Reading a minibinder against a DUF3108 domain, one substitution at a time

The most distinctive residue at this site is an arginine. It sits on a strand of the target, a positive charge among neighbours that include tyrosine, leucine and methionine. A binder that covers this surface has to satisfy that charge and also cover the greasy ground around it. The target is a DUF3108 domain-containing protein from Pseudomonadota, and the binder is a minibinder of 63 residues.

Target sequence: MKFSFLSNAKAFGGQLAVLCAASCVAHVAFAKDLTFDKVFSDKAEPSSIHYQATYQNQSGEHQLEVWRDGQQRLKRRTDDSLETYATRAAGEAEFQMSVLDLKKKIHTRVDRTNLYRIGNFTDWYDLAHGLRHPKGDYQLAAIAAPANAPKALDACKWYGLTQQDRTTQICWSERSRIPLLILDQDGKAVWTVTKVERHPISPKVFVINDEGFIKNDANQDIEKD

Starting binder sequence: SIEEVFEVIKEKLIEYGKEEEIPNLEYIYKLAPNMPPTEGKILLAGVFPKYLKKEDIEEIEEI

The arginine is R76 of the target. In the starting design, binder residue E39, on helix 3, forms a salt bridge with it. Around that pair, binder helix 2 lies near target residues D101 and I106, a short loop crosses Y55 and L82, helix 3 runs over M97, V99 and I118, and helix 4 reaches R117 and F121. Every structure and every result described here comes out of a computation; nothing has been measured at the bench.

Each step below tries one or two substitutions on the template, meaning the best design so far. Pause after each question and make a guess before reading on.

Q: Weaker or stronger: the binder with E39->K and L52->N together?

A: Much weaker, by prediction, so the template stays as it is. In the template, E39 pairs its negative charge with target R76, hydrogen-bonds to T84 and lies against L127. L52, in a loop, only grazes target R117. With both substitutions, the model no longer places the binder reliably, so there are no new contacts to read. A likely reason is charge: a lysine at 39 would face R76 with a like charge. The two changes come together, though, so the blame cannot be assigned for certain.

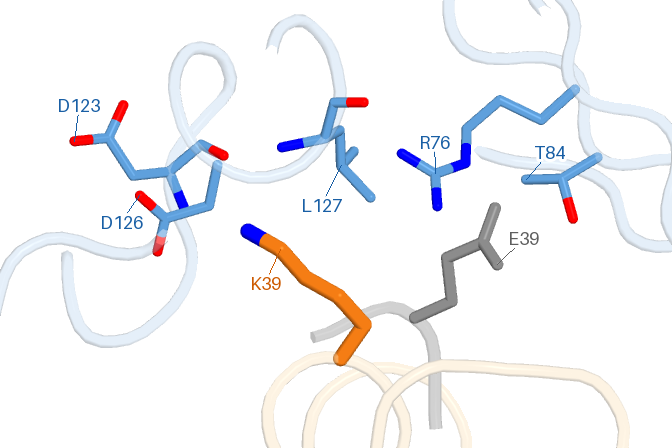
E39->K beside target residues R76, T84, D123, D126 and L127, with the variant laid onto the earlier pose; the old side chain is gray, the new one orange and the target blue. Throughout, dashed lines are the polar contacts of just the one model drawn; the text counts only contacts that most of the models share.

Q: Can I order E20->Q without worrying about losing binding?

A: Yes, predicted binding should hold steady, though it doesn't improve, and the template is unchanged. E20 is on helix 2 and has no lasting contact with the target, and neither does Q20. The substitution removes a negative charge where the target isn't using one. Elsewhere, binder L31 now rests against target D101, but that has no visible effect on the result.

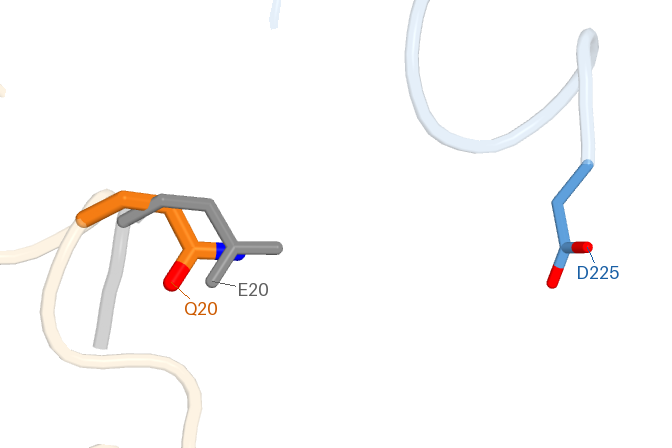
E20->Q on binder helix 2, with target residue D225.

Q: Give me a call on L52->S: keep, cut, or indifferent?

A: Indifferent; predicted binding is flat, and the template keeps its leucine. L52 makes only a glancing contact with target R117, and S52 makes an equally slight one with I118. Nearby, P49 loses its backbone hydrogen bond to R117 and I57 loses its contact with the same residue, while K41 moves out of range of the like-charged K135. The likely reading is that a side chain with so little contact has little to lose when it becomes small and polar.

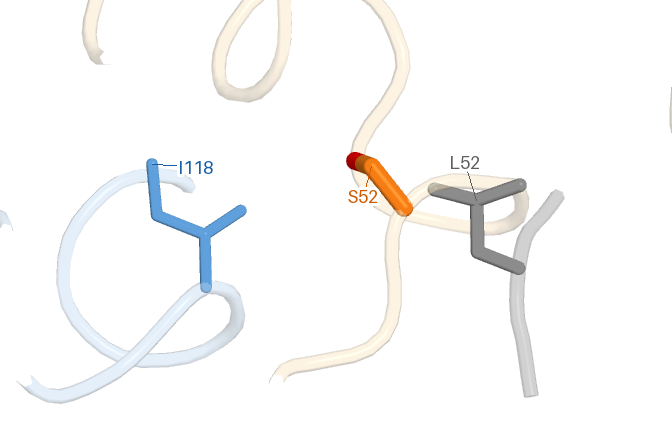
L52->S near target residue I118, with the old binder laid onto the new pose.

Q: Weaker or stronger: the binder with Y27->R?

A: Weaker, the model predicts, so Y27 stays in the template. On helix 2, Y27 hydrogen-bonds to target D101 and covers I106 with its ring. R27 forms a salt bridge with D101 instead, but it lies along K104 and gives up I106. The whole pose shifts too: N24 loses its hydrogen bond to N216, and backbone hydrogen bonds to N57 and S59 pass from P33 to K30, which adds one to H62. It seems the new charge pairing doesn't repay the lost aromatic contact.

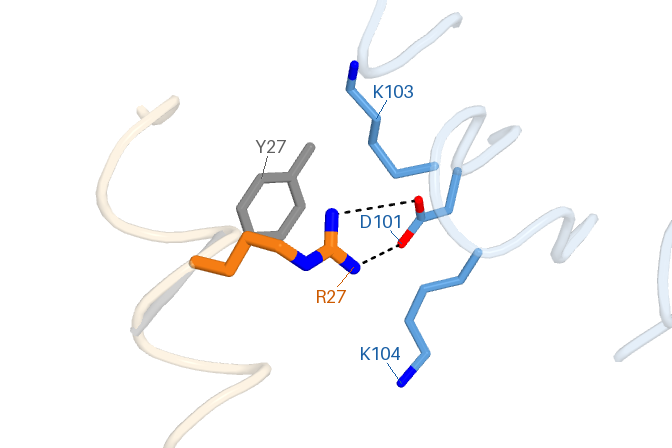
Y27->R near target residues D101, K103 and K104, with the old binder laid onto the new pose.

Q: Can I order P49->V without worrying about losing binding?

A: Yes, binding should improve, according to the prediction, and V49 enters the template. P49, on helix 3, touches target N114 and makes a backbone hydrogen bond to R117. V49 keeps both and adds side-chain contact with R117 and I118. There are small losses elsewhere, such as I42 leaving L127 and I57 leaving R117, while N34 gains contact with H62. The added greasy contact with I118 is a plausible reason for the gain.

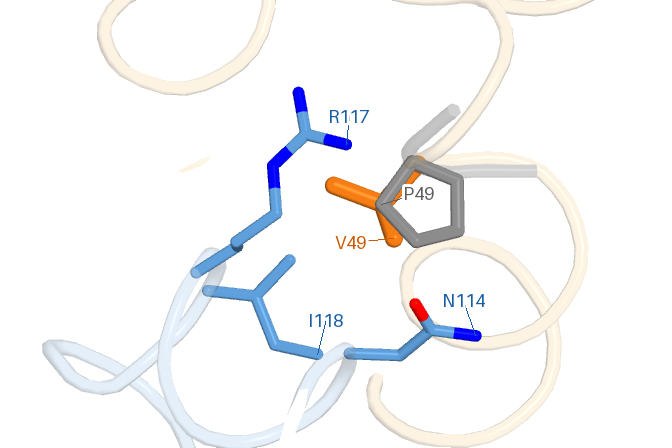
P49->V near target residues N114, R117 and I118.

Q: Give me a call on I60->P: keep, cut, or indifferent?

A: Cut; predicted binding worsens by a wide margin, and the template keeps I60. This isoleucine sits on helix 4 against target F121. P60 has no lasting contact with the target, and the pose moves. Y27 and N34 lose their contacts with D101 and H62, and V49 trades R117 for L115, while I42 picks up F95. The probable cause is that proline fits poorly inside a helix, on top of the lost contact with F121.

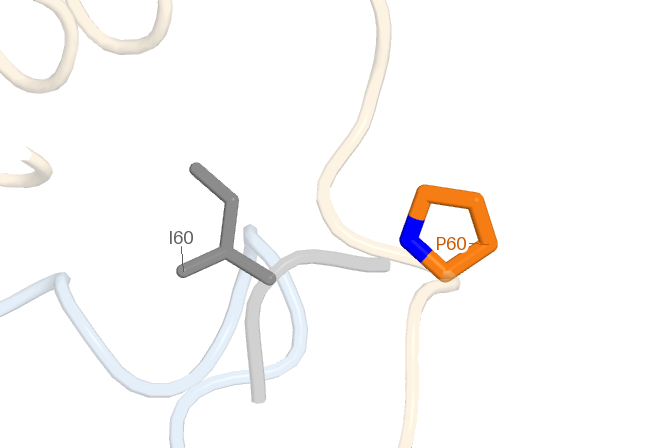
I60->P on binder helix 4, with the old binder laid onto the new pose and no target residue close enough to be drawn.

Q: Weaker or stronger: the binder with P37->H?

A: Stronger, in the model's estimate, so H37 joins the template. Position 37 is at the start of helix 3, where both the old proline and the new histidine only brush target R132. The one recorded gain is next door, where M35 now makes a backbone hydrogen bond to target N57. That is a thin explanation, and the contacts don't really account for the improvement.

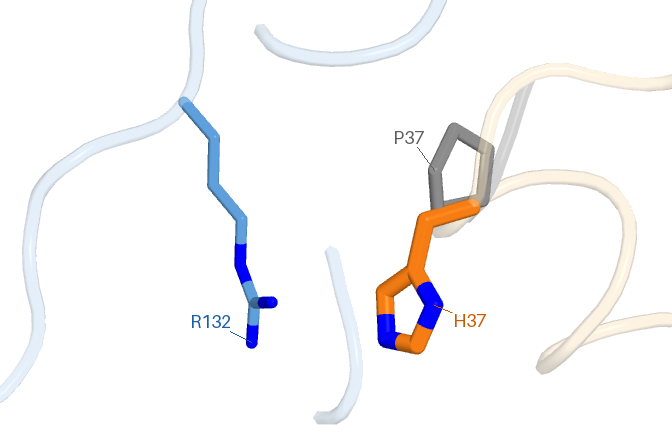
P37->H near target residue R132.

Q: Can I order L31->P and A45->L together without worrying about losing binding?

A: No, binding likely drops, and the predicted fall is large; the template keeps L31 and A45. On helix 2, L31 lies against target D101, while P31 touches L82 instead. On helix 3, A45 and L45 meet the same two residues, I118 and F121. Hydrogen bonds disappear elsewhere: N24 to N216, Y27 to D101, and the M35 backbone to N57. A proline within helix 2 may be disruptive, and a larger side chain at 45 may crowd the surface, but this step cannot separate the two.

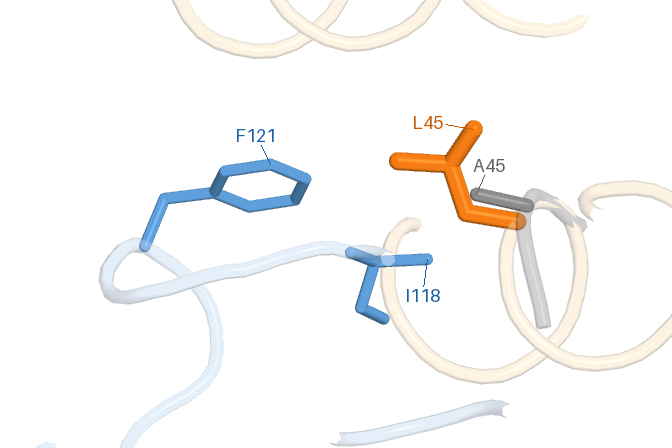
A45->L near target residues I118 and F121.

Q: Give me a call on I28->K: keep, cut, or indifferent?

A: Cut; binding is predicted to be far worse, and I28 remains in the template. I28 sits on helix 2 and rests against target T108. With K28, the model cannot settle on a dependable placement of the binder, so the contacts it would make are unknown. The likely trouble is polarity: a long, charged side chain replaces a compact, greasy one at a buried-looking spot.

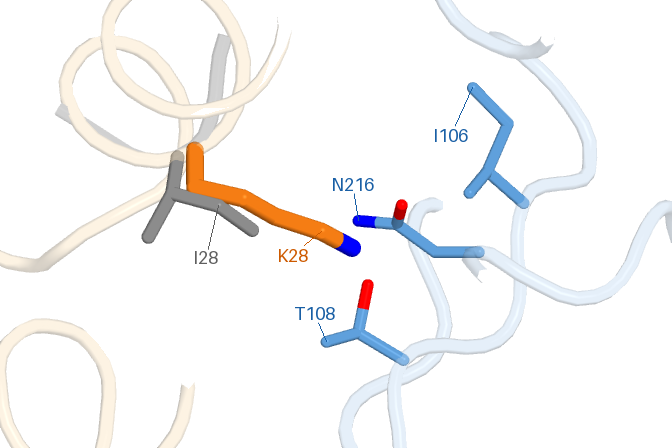
I28->K near target residues I106, T108 and N216, with the variant laid onto the earlier pose.

Q: Weaker or stronger: the binder with V49->P, which restores the original residue?

A: Weaker, again as a prediction, so V49 stays in the template. V49 reaches target N114, R117 and I118 and makes a backbone hydrogen bond to R117. P49 still touches N114 and R117 but loses both I118 and that hydrogen bond. This mirrors the earlier substitution at the same position. In both comparisons valine touches I118 and proline doesn't, which makes that contact the more consistent explanation.

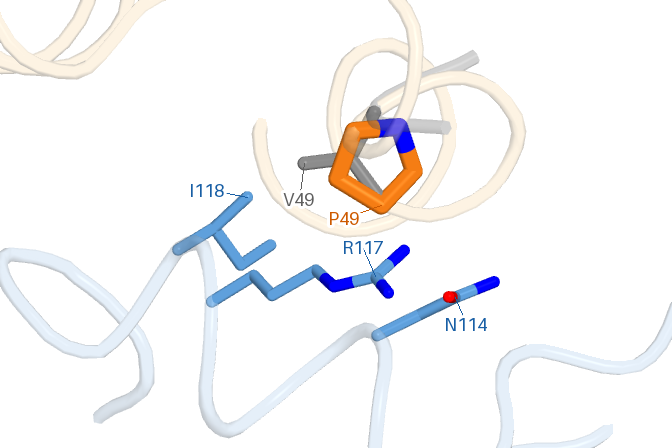
V49->P near target residues N114, R117 and I118.

Q: Can I order I42->V without worrying about losing binding?

A: No, binding likely drops, the model says, and the template keeps I42. On helix 3, I42 fills space against target M97, T122 and L127. V42 is still greasy but touches only M97, and the M35 backbone loses its hydrogen bond to N57. Valine is one carbon smaller than isoleucine, so the simplest inference is that it is too short to cover this patch.

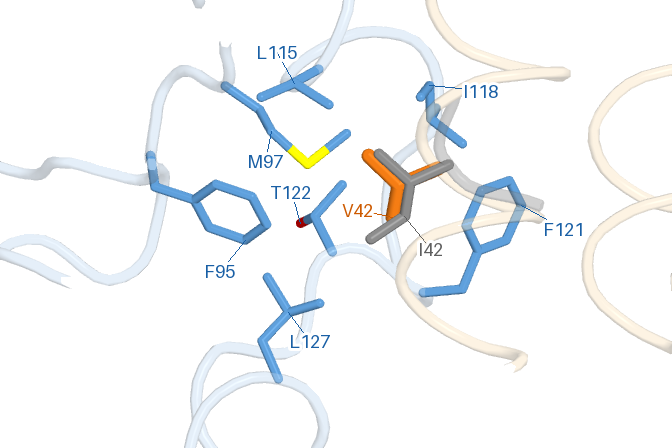
I42->V near target residues F95, M97, L115, I118, F121, T122 and L127.

Q: Give me a call on I57->R: keep, cut, or indifferent?

A: Indifferent; predicted binding is flat, and the template doesn't change. I57, on helix 4, leans on target I118. R57 leaves I118, lies along R117 and hydrogen-bonds to the backbone of R117, while V49 loses its own backbone hydrogen bond to that residue. A greasy contact is exchanged for a polar one, and the two probably come out about even, even with two arginines side by side.

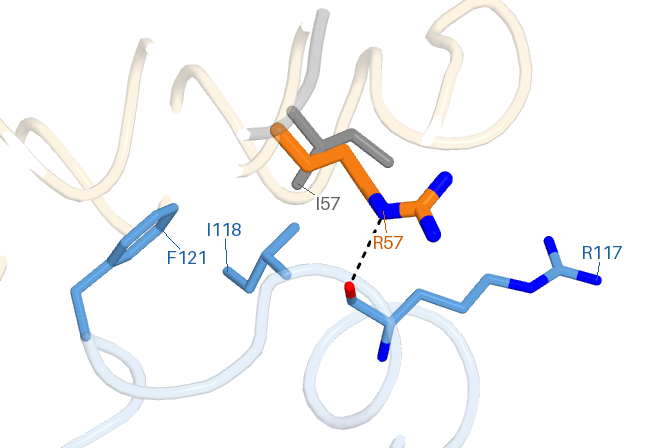
I57->R near target residues R117, I118 and F121.

Q: Weaker or stronger: the binder with N34->F?

A: Neither, as far as the prediction can tell, so N34 stays. At the end of helix 2, N34 hydrogen-bonds to target S59, makes a backbone hydrogen bond to Y55 and touches H62. F34 keeps H62, spreads over T78 and L82, and has a backbone hydrogen bond to T78 instead. Around it, P33 and M35 lose backbone hydrogen bonds to S59 and N57, though P33 gains one to Y55. The wider aromatic contact seems to be offset by the lost polar ones.

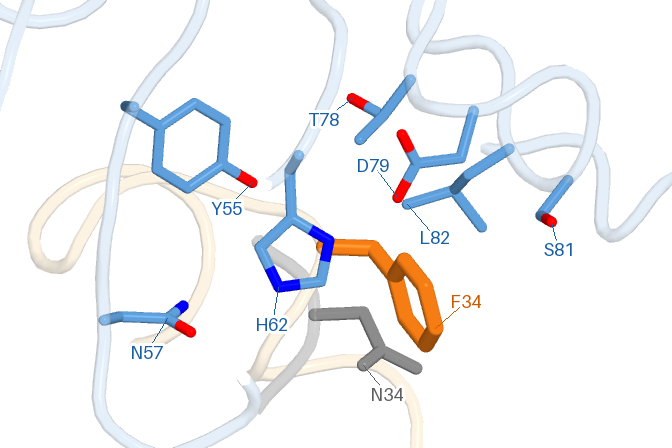
N34->F near target residues Y55, N57, H62, T78, D79, S81 and L82.

Q: Can I order P33->I without worrying about losing binding?

A: Yes, binding should improve, on the model's account, and I33 enters the template. Position 33 is near the end of helix 2. Proline and isoleucine both make backbone hydrogen bonds to target N57 and S59, and no other contact is seen to change. The contacts therefore offer no explanation for the gain, and it is better to leave the cause open.

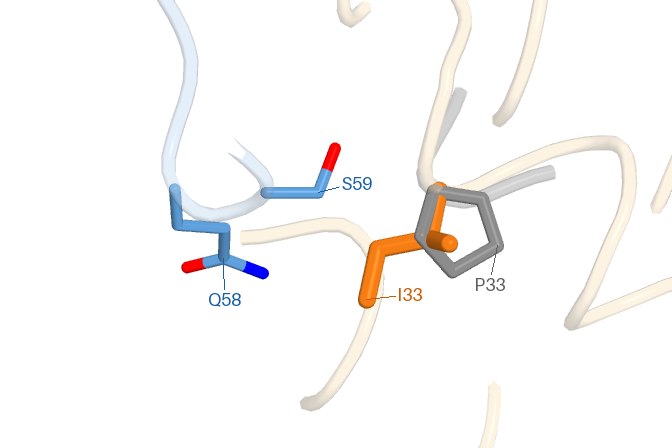
P33->I near target residues Q58 and S59.

Q: Give me a call on P36->Q together with E62->A: keep, cut, or indifferent?

A: Keep; predicted binding improves, and both Q36 and A62 join the template. In the loop before helix 3, P36 touches only target Y55. Q36 keeps Y55, adds G130 and W191, and hydrogen-bonds to R76 and to the backbone of G130. On helix 4, neither E62 nor A62 has a lasting contact with the target. The new contacts are all at position 36, where a polar side chain suits R76, but the substitutions were not tested apart, so the credit remains shared.

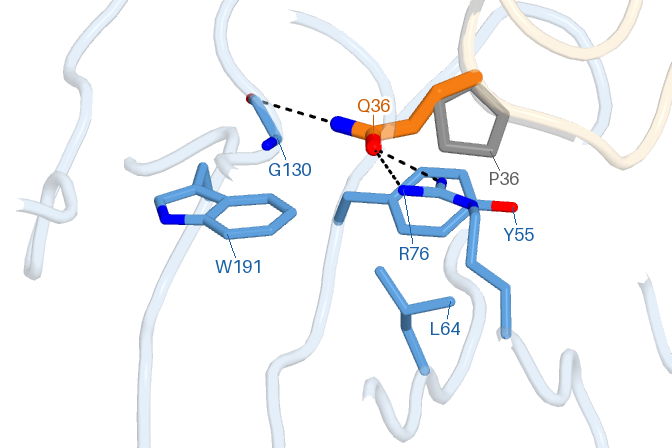
P36->Q near target residues Y55, L64, R76, G130 and W191.

Q: Weaker or stronger: the binder with N34->S and V49->N together?

A: Neither; the predicted binding is about level, so N34 and V49 stay. S34 keeps the backbone hydrogen bond to target Y55 but loses the hydrogen bond to S59 and the contact with H62. N49 still touches N114 and I118, keeps its backbone hydrogen bond to R117, and adds side-chain hydrogen bonds to N114 and R117. G46 loses its backbone hydrogen bond to N114. Losses at one position may be hiding gains at the other, or neither may matter much.

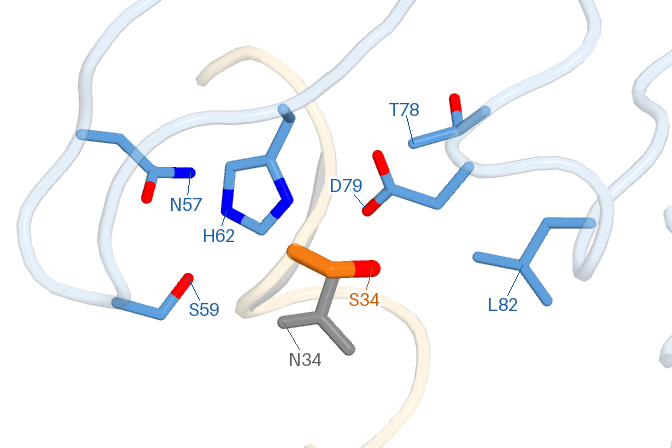
N34->S near target residues N57, S59, H62, T78, D79 and L82.

Q: Can I order E21->A without worrying about losing binding?

A: Yes, binding should hold steady in the model, with no gain, and the template keeps E21. This glutamate on helix 2 has only a passing contact with target A218, and A21 has none that lasts. Since the charge has no partner on the target, removing it plausibly costs nothing.

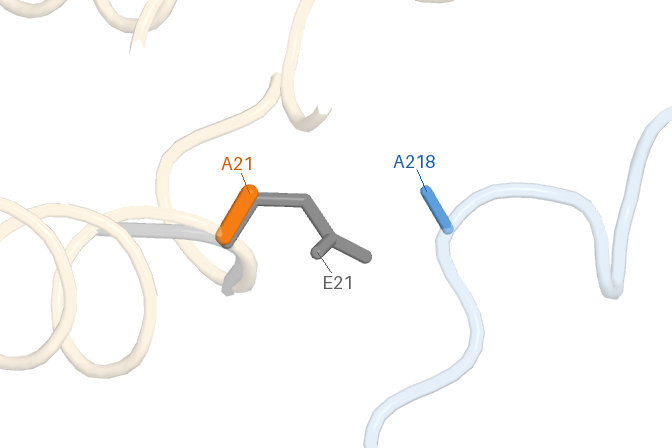
E21->A near target residue A218.

Q: Give me a call on E61->D: keep, cut, or indifferent?

A: Indifferent; binding is predicted to be flat, and E61 stays. On helix 4, E61 skims target R117, I118, G119 and K135. D61 forms a salt bridge with K135 and a hydrogen bond to N120, while I28, far along the binder, loses its contact with T108. Both side chains carry the same negative charge, so the new pairing may simply add little.

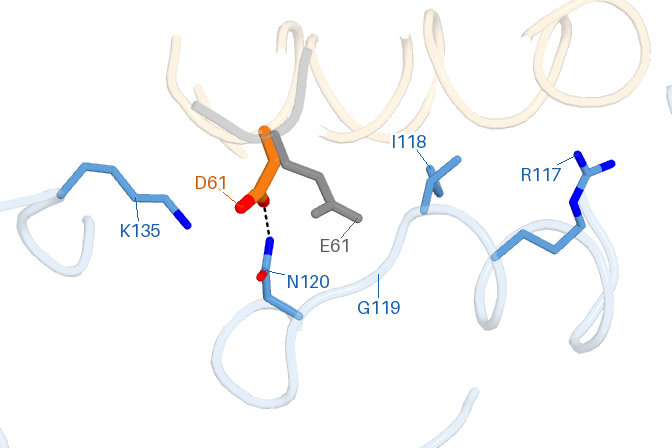
E61->D near target residues R117, I118, G119, N120 and K135.

The best design overall is therefore the template as it now stands, with P33->I, P36->Q, P37->H, P49->V and E62->A. It is predicted to bind far better than the starting design, and the model is confident of its interface. Whether it binds in reality is unknown.

Final binder sequence: SIEEVFEVIKEKLIEYGKEEEIPNLEYIYKLAINMQHTEGKILLAGVFVKYLKKEDIEEIEAI

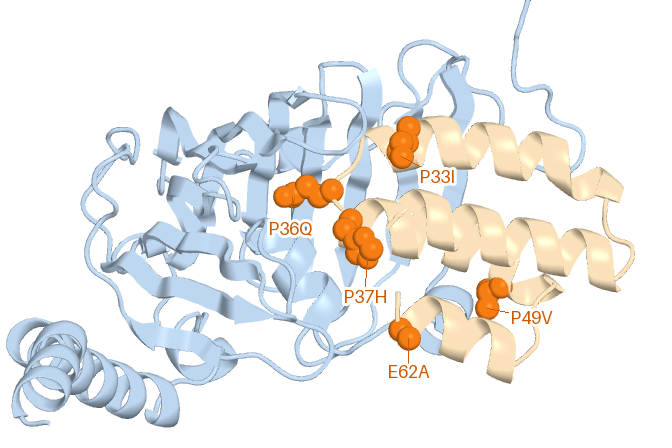
The whole final complex, with the target in pale blue, the binder in pale orange, and the side chains that differ from the starting design as orange spheres.

What does this target want from a binder? The predictions favor a greasy core with polar partners placed around it. On helix 3, I42 covers target F95, M97, I118 and L127, and even a trim to valine is expected to cost binding. Position 49 favors a side chain that reaches I118: valine beats proline in both comparisons, and asparagine, which also reaches it, comes out level when paired with N34->S. On helix 2, I28 should stay greasy, since lysine is predicted to do great harm, and Y27 should stay aromatic, covering I106 while it hydrogen-bonds to D101.

The charged arginine, R76, appears to want an acid at position 39 and accepts a polar glutamine at 36. Both lessons carry some doubt, because each substitution was tried alongside another. Isoleucine at 33 and histidine at 37 are also favored over proline, for reasons the contacts don't make clear.

Other positions look forgiving. E20, E21, L52, I57 and E61 each accept the single substitution tried there with little predicted change, and so does N34 with phenylalanine. These are places to adjust other properties, not places to look for binding.

As for what to avoid, the predictions warn against a proline at 60 in helix 4, a positive charge at 28, and an arginine in place of Y27. They also argue against combining L31->P with A45->L, and E39->K with L52->N, although in the second pair L52 alone tolerates serine, which points suspicion at the lysine facing R76.